The target was a nitroreductase domain-containing protein from Bacillales.

Target sequence: MWKWDYKVGFENMFIDYHLSTINAPEYTSTQVYQHRERTLERTSGLVTKDLSFSLHDPDNFEKTLLDRRTWVTSFPQGRILDEQLIAHFAQIAFIGGEGERRTYPSGGAQYYVNIHFLFNENIVSPDLVHEGNICEVDADHNQLVFKDHIPWSTIQKSFIQEYLGATAQCAIVLSVPLSSISKKYTDISYKLVQQEAGHIGQNIQLVSTHLELKSVPLGGFYDMELSHLIGGRETVLYTFLIG

Starting nanobody, numbered sequentially along the chain: QVQLQESGGGLVQAGGSLTLSCAVSGLTDSSYVAGWFRQAPGKEREFVAAIRVIFGVTYYTDSVKGRFTISRDNAKNTVFLQMNSLKPEDTAVYYCAADRGGLGILALKRQKDVYWGQGTQVTVSS

Structure prediction before any mutation:
């Protein structure tokens, strides 16, 4: 039920909605519950046409799409993240080859969503985390900006599903400074940033599959804890673990 | 307006102890890293210790590990540096520092966009 007297100016309605979805260690919002199985019954008598799938030899792109999976158990030992693998990952998932275009669309080409890597220093190549284990993707300058060093044992407390965090090589955190988007756009901007995060998220899973890594979008995380890990000035939209 | 107010400096004999305090005001969130730098005469300001206030994660330069302990009191927005087993080489002006939020320990260590206190003198006599 909408508030009878919501904030004047309309620009803050999405903030109230977003705050209703966050989680903290002391409580869990209604958004953190087991996904209810959906049953859809169709009206009989509908005209249908079968979409046959031909079993031709799929190419690498087709294989990547068909093989993409959300990983739901502890991550197995596999490819170790190092500087080269992360550079490859970031180039094709987030940055692209040249210019101002990225490998995912953004409404109005604004690229509101910021992307952080949080590396598990106990698993990844030491060279990757020599300067620190928390960095932001700077797509405009084709670089990683290392910001902080926080032990993984502290980082993983932000994940409700602890077993996934224990074996993950990194987390990828998608965030936005909500105050900046509310000054320029309306509630439609909130929609656009959520869509942008979804585009990035699909790229994360496809690129992970392509590079023989495992990925999972986190269904449950502590929003404010993750925000603090990346500096405390941004709202977390979406988070992935990579194994 | 961000303000950092140090206290607790002074003169102490080698082997003695001091506690420095830094009251932090004007920062709008608790995500900052705060800590201490020191500057001896004729030397560059060097990092000593820091704490990620909300998580309690601590960082120390090698020369003070095991002798200095950084802590915080979040209710009072105060950061403390307990200095034990002091040596004449620890003589310096000690500056409280905090990052501008969201910049992290690496920016603090490189003194990029850092808020500074006025400094407090610590003198360790031989």
């Amino acid at each position: 039920m909408w508030k009878w007297d919501y904030k004047v100016g309309f620009e803050n309605m999405f903030i109230d909605y977003h705050l209703s979805t966050i989680n903290a260690p002391e409580y869990t919002s209604t958004q953190v519950y087991q996904h209810r199985e959906r049953t859809l019954e169709r009206t009989s008598g509908l005209v249908t046409k079968d979409l046959s799938f031909s079993l031709h030899d799929p190419d690498n792109f087709e294989k990547t799409l068909l093989d993409r999976r959300t990983w739901v158990t502890s991550f197995p030992q596999g490819r170790i993240l190092d500087e080269q693998l992360i550079a490859h990952f970031a180039q094709i998932a987030f940055i692209g080859g040249e210019g101002e275009r990225r490998t995912y669309p953004s409404g109005g080409a604004q690229y509101y969503v910021n992307i952080h890597f949080l590396f598990n220093e106990n698993i990844v190549s030491p060279d990757l985390v020599h300067e620190g284990n928390i960095c932001e993707v700077d797509a405009d300058h084709n670089q990683l900006v290392f910001k902080d060093h926080i032990p993984w044992s502290t980082i993983q407390k932000s994940f409700i599903q602890e077993y996934l965090g224990a074996t993950a090589q990194c987390a990828i955190v998608l965030s936005v400074p909500l105050s900046s988007i509310s000054k320029k756009y309306t509630d439609i901007s909130y929609k656009l940033v959520q869509q942008e995060a979804g585009h990035i998220g699909q790229n994360i899973q496809l690129v992970s599959t392509h590079l023989e890594l495992k990925s999972v979008p986190l269904g449950g995380f502590y929003d404010m804890e993750l925000s603090h890990l990346i500096g405390g000035r941004e709202t977390v939209l979406y988070t992935f673990l990579i194994g | 307006q961000v303000q950092l107010q140090e206290s607790g400096g002074g003169l102490v004999q080698a082997g003695g102890s001091l506690t420095l305090s830094c009251a932090v005001s004007g920062l709008t969130d608790s995500s900052y890293v705060a800590g201490w730098f020191r500057q001896a005469p004729g030397k560059e300001r060097e990092f000593v210790a820091a704490i990620r206030v909300i998580f309690g994660v601590t960082y120390y330069t090698d020369s003070v590990k095991g002798r200095f302990t950084i802590s915080r009191d979040n209710a009072k927005n105060t950061v403390f540096l307990q200095m034990n087993s002091l040596k004449p080489e620890d003589t310096a002006v000690y500056y409280c520092a905090a990052d501008r939020g969201g910049l992290g320990i690496l920016a603090l260590k490189r003194q990029k966009d850092v808020y500074w206190g006025q400094g407090t003198q610590v003198t360790v006599s031989s």

Every structure and binding outcome described here was computed, not measured.

The first candidate carried V57P in the binder's CDR2, where Val57 had rested against Pro151 in a target loop. With proline introduced, the predicted verdict for binding was a large impairment. No reliable binding pose emerged. Proline lacks an amide hydrogen and restricts the backbone, so it may have distorted CDR2.

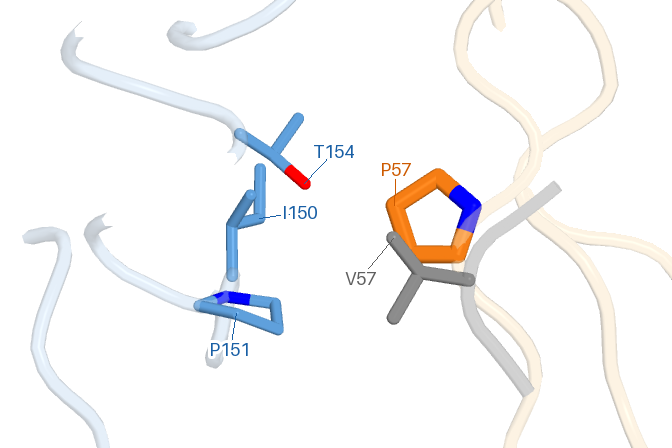
V57P near target Ile150, Pro151 and Thr154, with the old side chain gray, the new one orange and target residues blue. These views use one predicted model apiece and draw its polar contacts as dashes; the description keeps to bonds found in a majority of the models.

Next came Y59N/G101D/I105H. Binder Tyr59 had lain against target His149 and hydrogen-bonded to its backbone. In CDR3, the backbones of Gly101 and Ile105 had bonded to target Arg233 and Asp148, respectively, with Ile105 also packing against Asp148. The binder bearing these substitutions was predicted to engage the target far less tightly than the baseline. Its placement was uncertain, and with three contact sites altered together, none could be singled out.

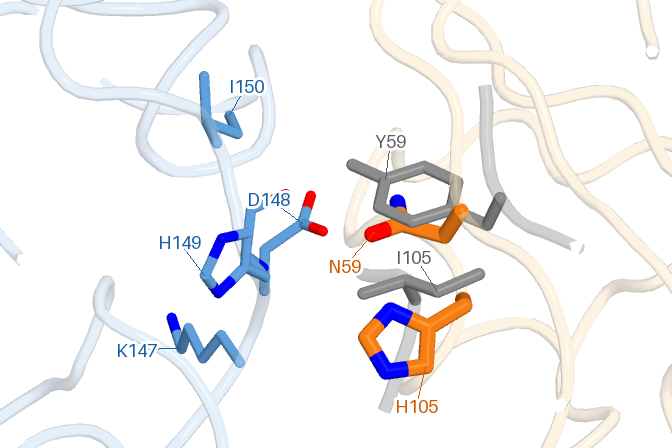
I105H and Y59N near target Lys147, Asp148, His149 and Ile150.

R100E/G102L/L106Y changed three CDR3 residues. Arg100 had only grazed target Arg233, and Gly102 had shared a backbone hydrogen bond with target Gly231. Leu106 had nestled against target Glu131, Phe146 and Lys147, pairing its backbone with that of Lys147. Modeling suggested that these substitutions greatly loosened binding relative to the baseline. The complex was poorly defined; crowding by leucine or tyrosine and the charge reversal were all possible causes.

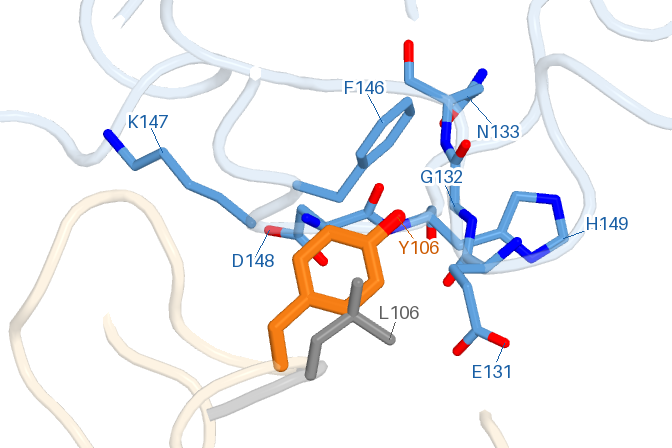
L106Y, laid onto the earlier design's pose, near target Glu131, Phe146, Lys147 and Asp148.

G102R/L103G/G104L rewrote a continuous stretch of CDR3. Beside Gly102 and its bond to target Gly231, Leu103 had brushed target Lys147, and Gly104 had brushed Lys147 and Asp148. With all three introduced, the computed verdict was a severe impairment. The model could not place the binder reliably. Glycine permits turns that other residues resist, so replacing two may have disrupted the loop's shape.

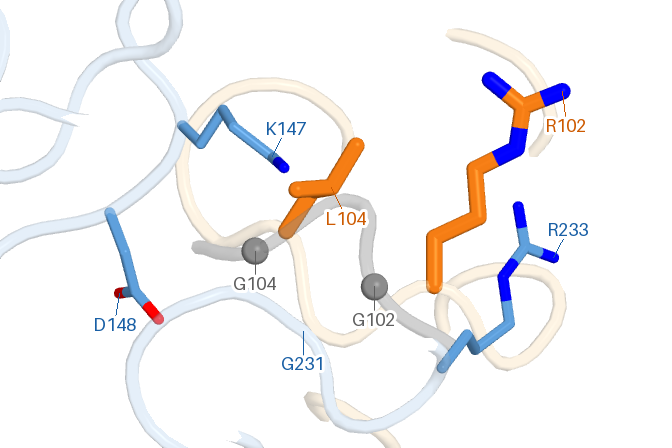
G102R and G104L near target Lys147, Asp148, Gly231 and Arg233.

L103N exchanged the CDR3 leucine at the edge of target Lys147 for a polar residue. The binder bearing it was expected to engage the target about as tightly as the baseline. Asn103 likewise only skimmed Lys147, suggesting that this side chain contributed little. The substitution was not kept.

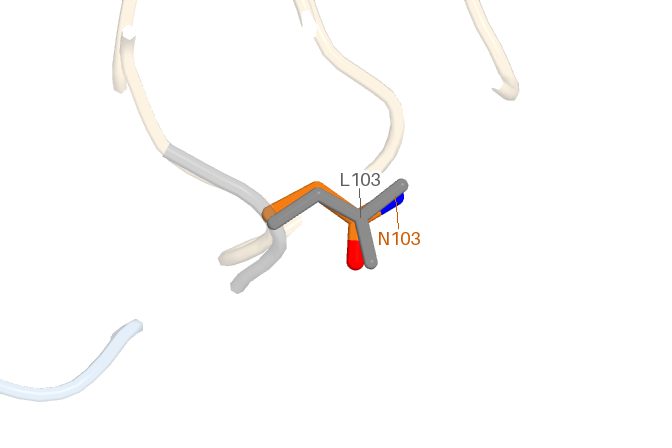
L103N, with no target residue close enough to be drawn.

In S30N/Y59R/L106I, the CDR1 residue Ser30 had made no lasting target contact, whereas Tyr59 had held target His149 and Leu106 had covered target Glu131, Phe146 and Lys147. The modeling indicated that this combination loosened binding greatly. No dependable pose was found. Arginine could have been a poor substitute for the tyrosine ring and hydroxyl, but the effects were not separable.

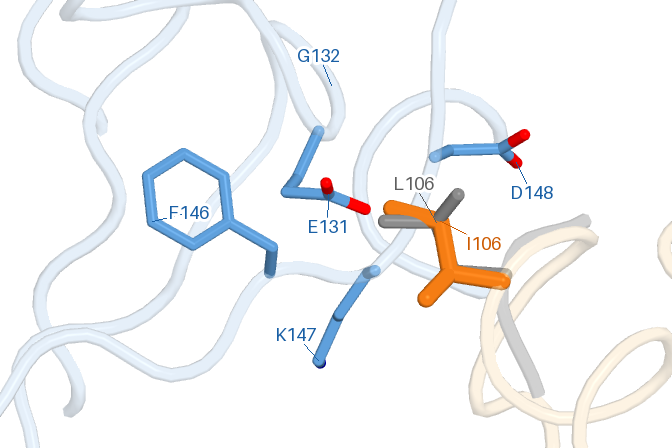
L106I near target Glu131, Phe146, Lys147 and Asp148.

S30R/S31Y/Y59F again replaced the noncontacting Ser30, along with Ser31, which had hydrogen-bonded to His228 on a target helix, and Tyr59, the partner of target His149. Once these were introduced, the predicted verdict was a large impairment. The binder's position was unresolved. Phenylalanine lacks the hydroxyl that probably bonded to the His149 backbone, and tyrosine may have been too bulky at position 31, though neither was tested alone.

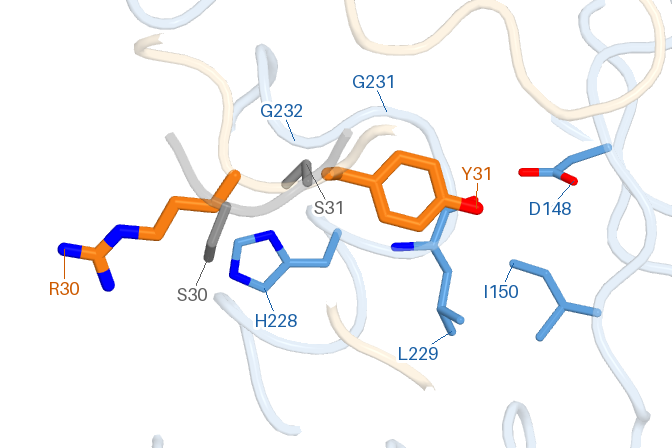
S31Y and S30R near target His228, Leu229, Gly231 and Gly232.

L103M put a flexible, nonpolar side chain where binder Leu103 had grazed target Lys147. This binder was predicted to hold the target about as tightly as the baseline. Met103 made the same marginal contact and was not retained. With polar and nonpolar replacements both tolerated, the position appeared to matter little.

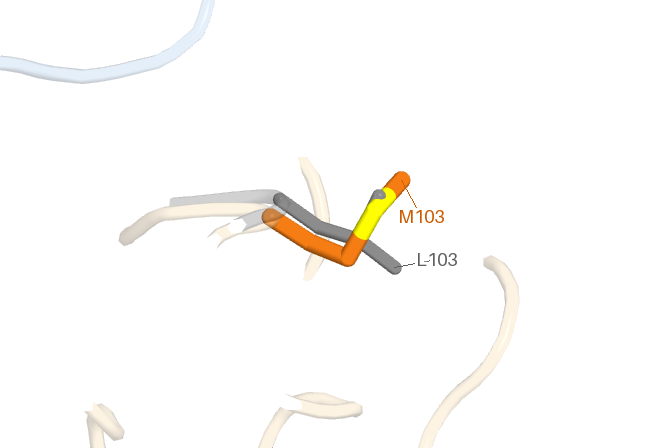
L103M, with no target residue near enough to be shown.

I54S shortened the CDR2 side chain that had packed against target His228. The computation suggested that it loosened binding sharply compared with the baseline. No credible pose remained. Because this substitution came alone, it implicated position 54 directly: a small polar group probably could not cover the histidine ring as a larger nonpolar one had.

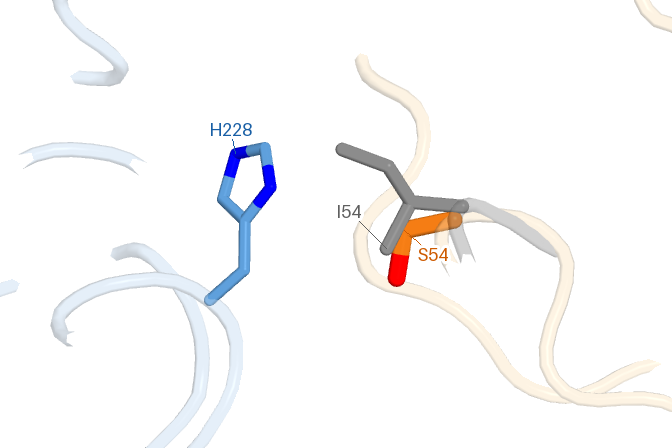
I54S beside target His228.

D29Y/I54T/G104N combined changes in all three CDRs. Asp29 had had no stable target partner, Ile54 had leaned on target His228, and Gly104 had lightly touched target Lys147 and Asp148. With these introduced, the modeled verdict was a large impairment. The arrangement of the complex was uncertain. Threonine's smaller, more polar side chain fitted the explanation for serine, although the other substitutions could also have contributed.

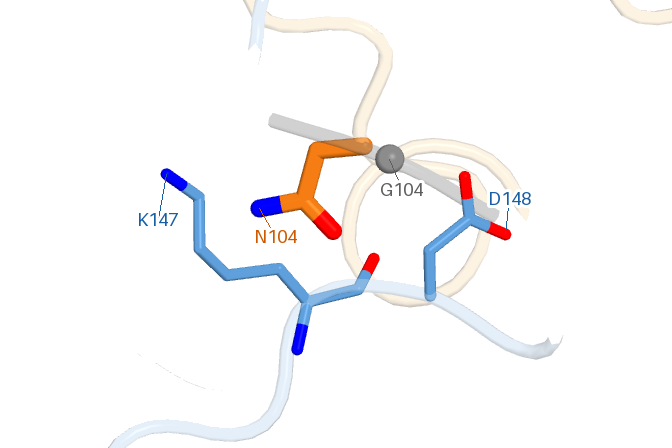
G104N near target Lys147 and Asp148.

S31T/R52K/G104Y altered the binder's Ser31, hydrogen-bonded to target His228; Arg52 in CDR2, salt-bridged to target Asp148; and Gly104, at the fringe of target Lys147 and Asp148. The resulting binder was predicted to engage the target less tightly than the baseline. It had no trustworthy pose. The first two changes were chemically conservative, making tyrosine in place of glycine a plausible, though unproven, cause.

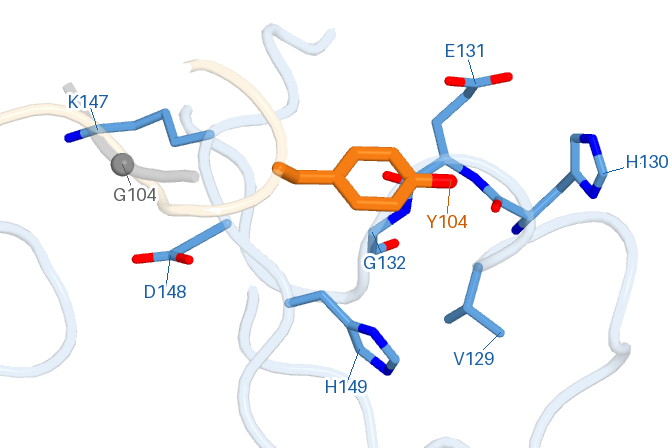
G104Y, laid onto the earlier design's pose, near target Glu131, Lys147, Asp148 and His149.

L106S replaced only the CDR3 leucine that had packed against target Glu131, Phe146 and Lys147. Modeling suggested that this greatly loosened binding relative to the baseline. The binder could not be positioned with confidence. Serine could in principle still make the backbone bond to Lys147, so the likelier loss was nonpolar packing against Phe146 and the hydrocarbon stem of the lysine.

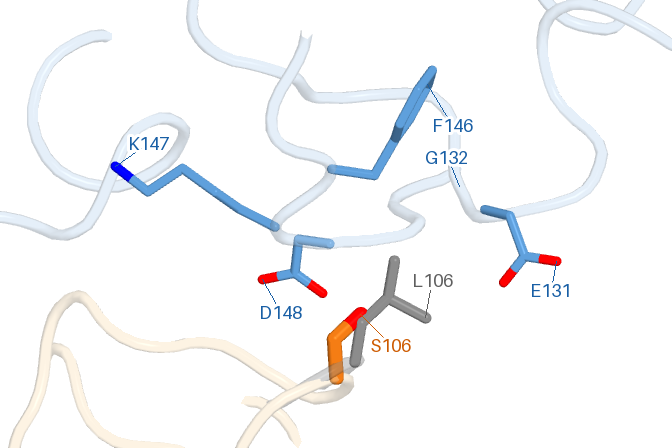
L106S near target Glu131, Phe146, Lys147 and Asp148.

S31N lengthened the CDR1 side chain that had hydrogen-bonded to target His228. With asparagine introduced, the predicted verdict for binding was improvement. Asn31 packed against His228 and hydrogen-bonded to the backbones of both His228 and Gly231. Elsewhere, binder Val57 gained contact with target Thr154, and binder Leu106 with target Asp148. The amide's extra reach and bonding capacity probably suited the backbone exposed where the target helix gave way to a loop. This candidate became the baseline.

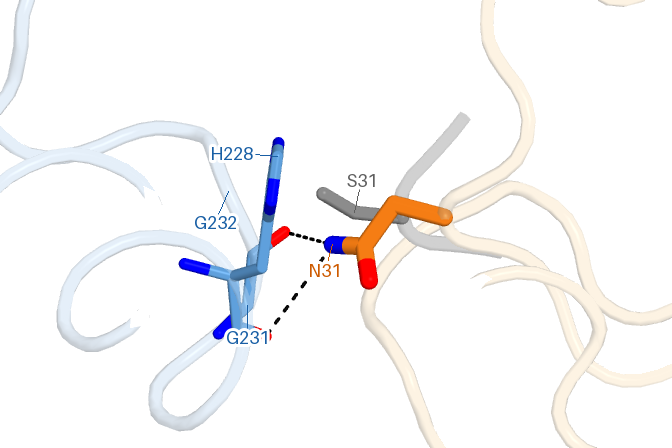
S31N beside target His228, Gly231 and Gly232.

R52K/G102S/G104L was built on that design. There, binder Arg52 had bonded to the target His228 backbone as well as bridging to Asp148, while Gly102 had just reached target Gly231 and Gly104 had skimmed Lys147 and Asp148. The binder bearing these substitutions was expected to engage the target much less tightly than the baseline. No convincing pose emerged. Losing both glycines may have strained CDR3, although a contribution from lysine could not be excluded.

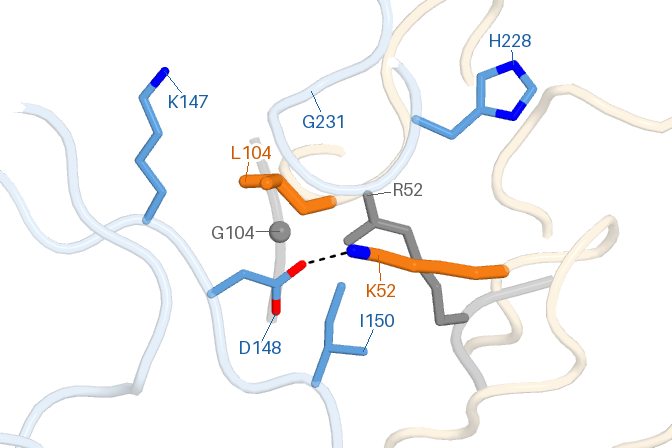
R52K and G104L near target Lys147, Asp148, Ile150 and His228.

L106V trimmed the binder side chain that had spanned target Glu131, Phe146, Lys147 and Asp148. The modeled complex suggested that binding was essentially unchanged from the baseline. Val106 kept the packing against Phe146 and Lys147 and made a backbone bond to Lys147. Binder Tyr59 gained packing against target His149, while binder Val57 lost target Thr154. Given the serine result, nonpolar contact with Phe146 and Lys147 seemed to matter more than leucine's full reach. Leu106 was retained.

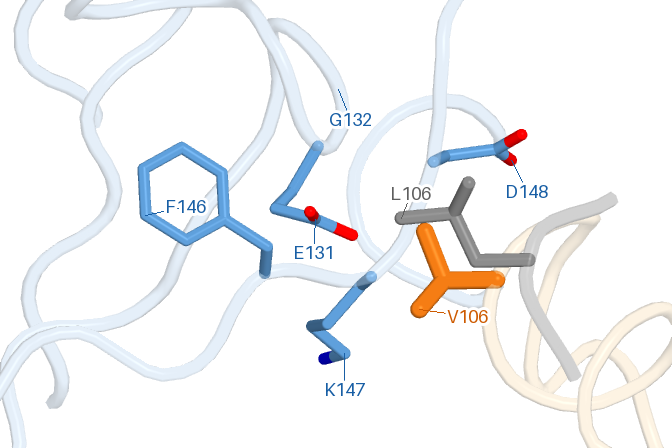
L106V near target Glu131, Phe146, Lys147 and Asp148.

D29F/R52H/I54F placed rings at three binder positions. Asp29 had lacked a steady contact, Arg52 had bonded to target Asp148 and the His228 backbone, and Ile54 had packed against His228. With these introduced, the computed verdict was improvement. Phe29 lay against target Arg233, His52 against Ile150, and Phe54 against both Glu225 and His228. Aromatic rings can stack on arginine and histidine, so broader packing may have outweighed the lost salt bridge, though no substitution could be credited individually. All three joined S31N in the baseline.

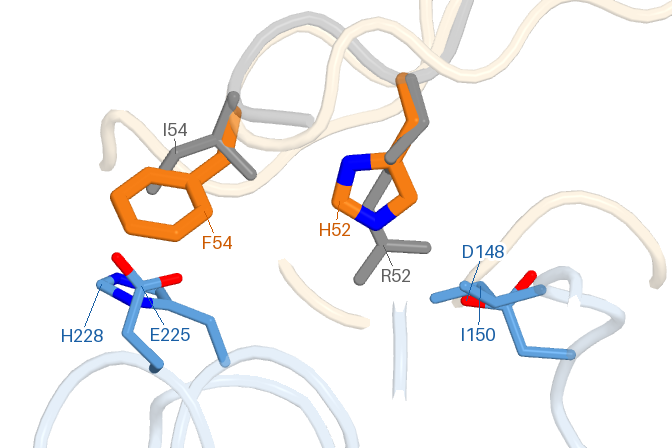
R52H and I54F near target Asp148, Ile150, Glu225 and His228.

R110K exchanged one positive CDR3 residue for another. Arg110 had formed a salt bridge with target Glu131 in the starting design, but in the baseline it only brushed target Phe146. The binder bearing lysine was predicted to engage the target about as tightly as the baseline. Lys110 had no persistent contact, while binder Phe29 picked up target Gly232. Position 110 had apparently become peripheral, and the substitution was not adopted.

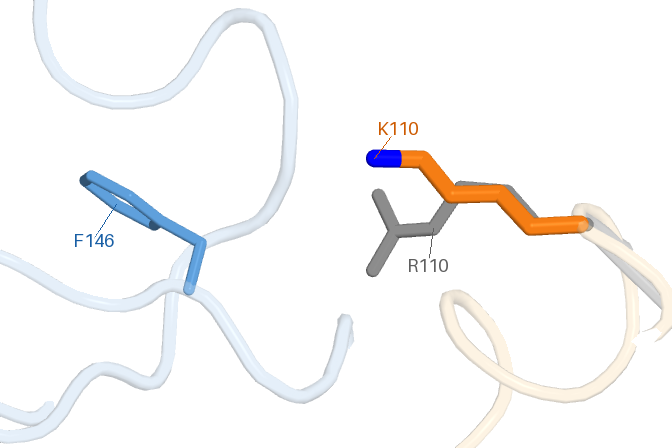
R110K near target Phe146.

The best design overall carried D29F/S31N/R52H/I54F. It was predicted to bind far better than the starting nanobody, with moderate confidence in its modeled interface.

Its sequence: QVQLQESGGGLVQAGGSLTLSCAVSGLTFSNYVAGWFRQAPGKEREFVAAIHVFFGVTYYTDSVKGRFTISRDNAKNTVFLQMNSLKPEDTAVYYCAADRGGLGILALKRQKDVYWGQGTQVTVSS

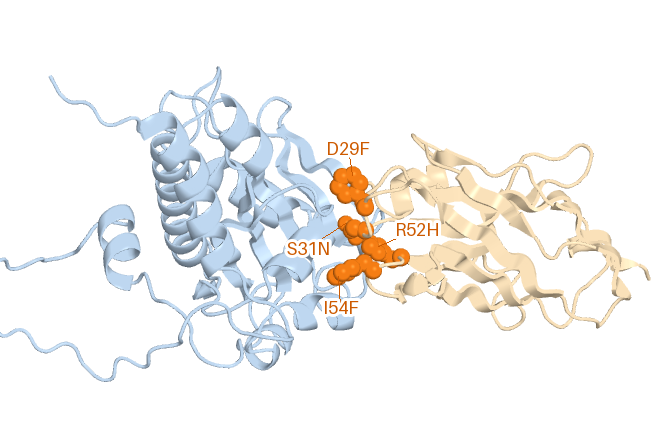
The whole final complex, with the target pale blue, the binder pale orange and side chains that differ from the start as orange spheres.

Taken together, the predictions favored a binder that covered two target regions: the strand and loop from Phe146 to Pro151, and the helix and loop from Glu225 to Arg233. Around target His228, they favored asparagine at binder position 31 to reach the backbone and a large nonpolar side chain at 54. Phe54, His52 against target Ile150 and Phe29 against target Arg233 were supported only as a set. Binder Phe55, never varied, linked the regions by packing against target Ile150, Thr154, His228 and Leu229, with Val57 alongside on target Pro151 and Thr154.

At binder position 106, the predictions favored leucine or valine against target Phe146 and Lys147. The best design also had hydrogen bonds from Tyr59 to the target His149 backbone, from the Ile105 backbone to target Asp148, and from the backbones of Arg100 and Gly101 to target Arg233. Binder positions 103 and 110 tolerated the changes tried singly, and the starting salt bridges appeared dispensable.

The clearest things to avoid were proline at binder position 57 and serine at 54 or 106. Replacing Tyr59 or the glycines at 101, 102 and 104 always accompanied weaker predicted binding, but only in combinations, so keeping them was prudent rather than shown to be necessary.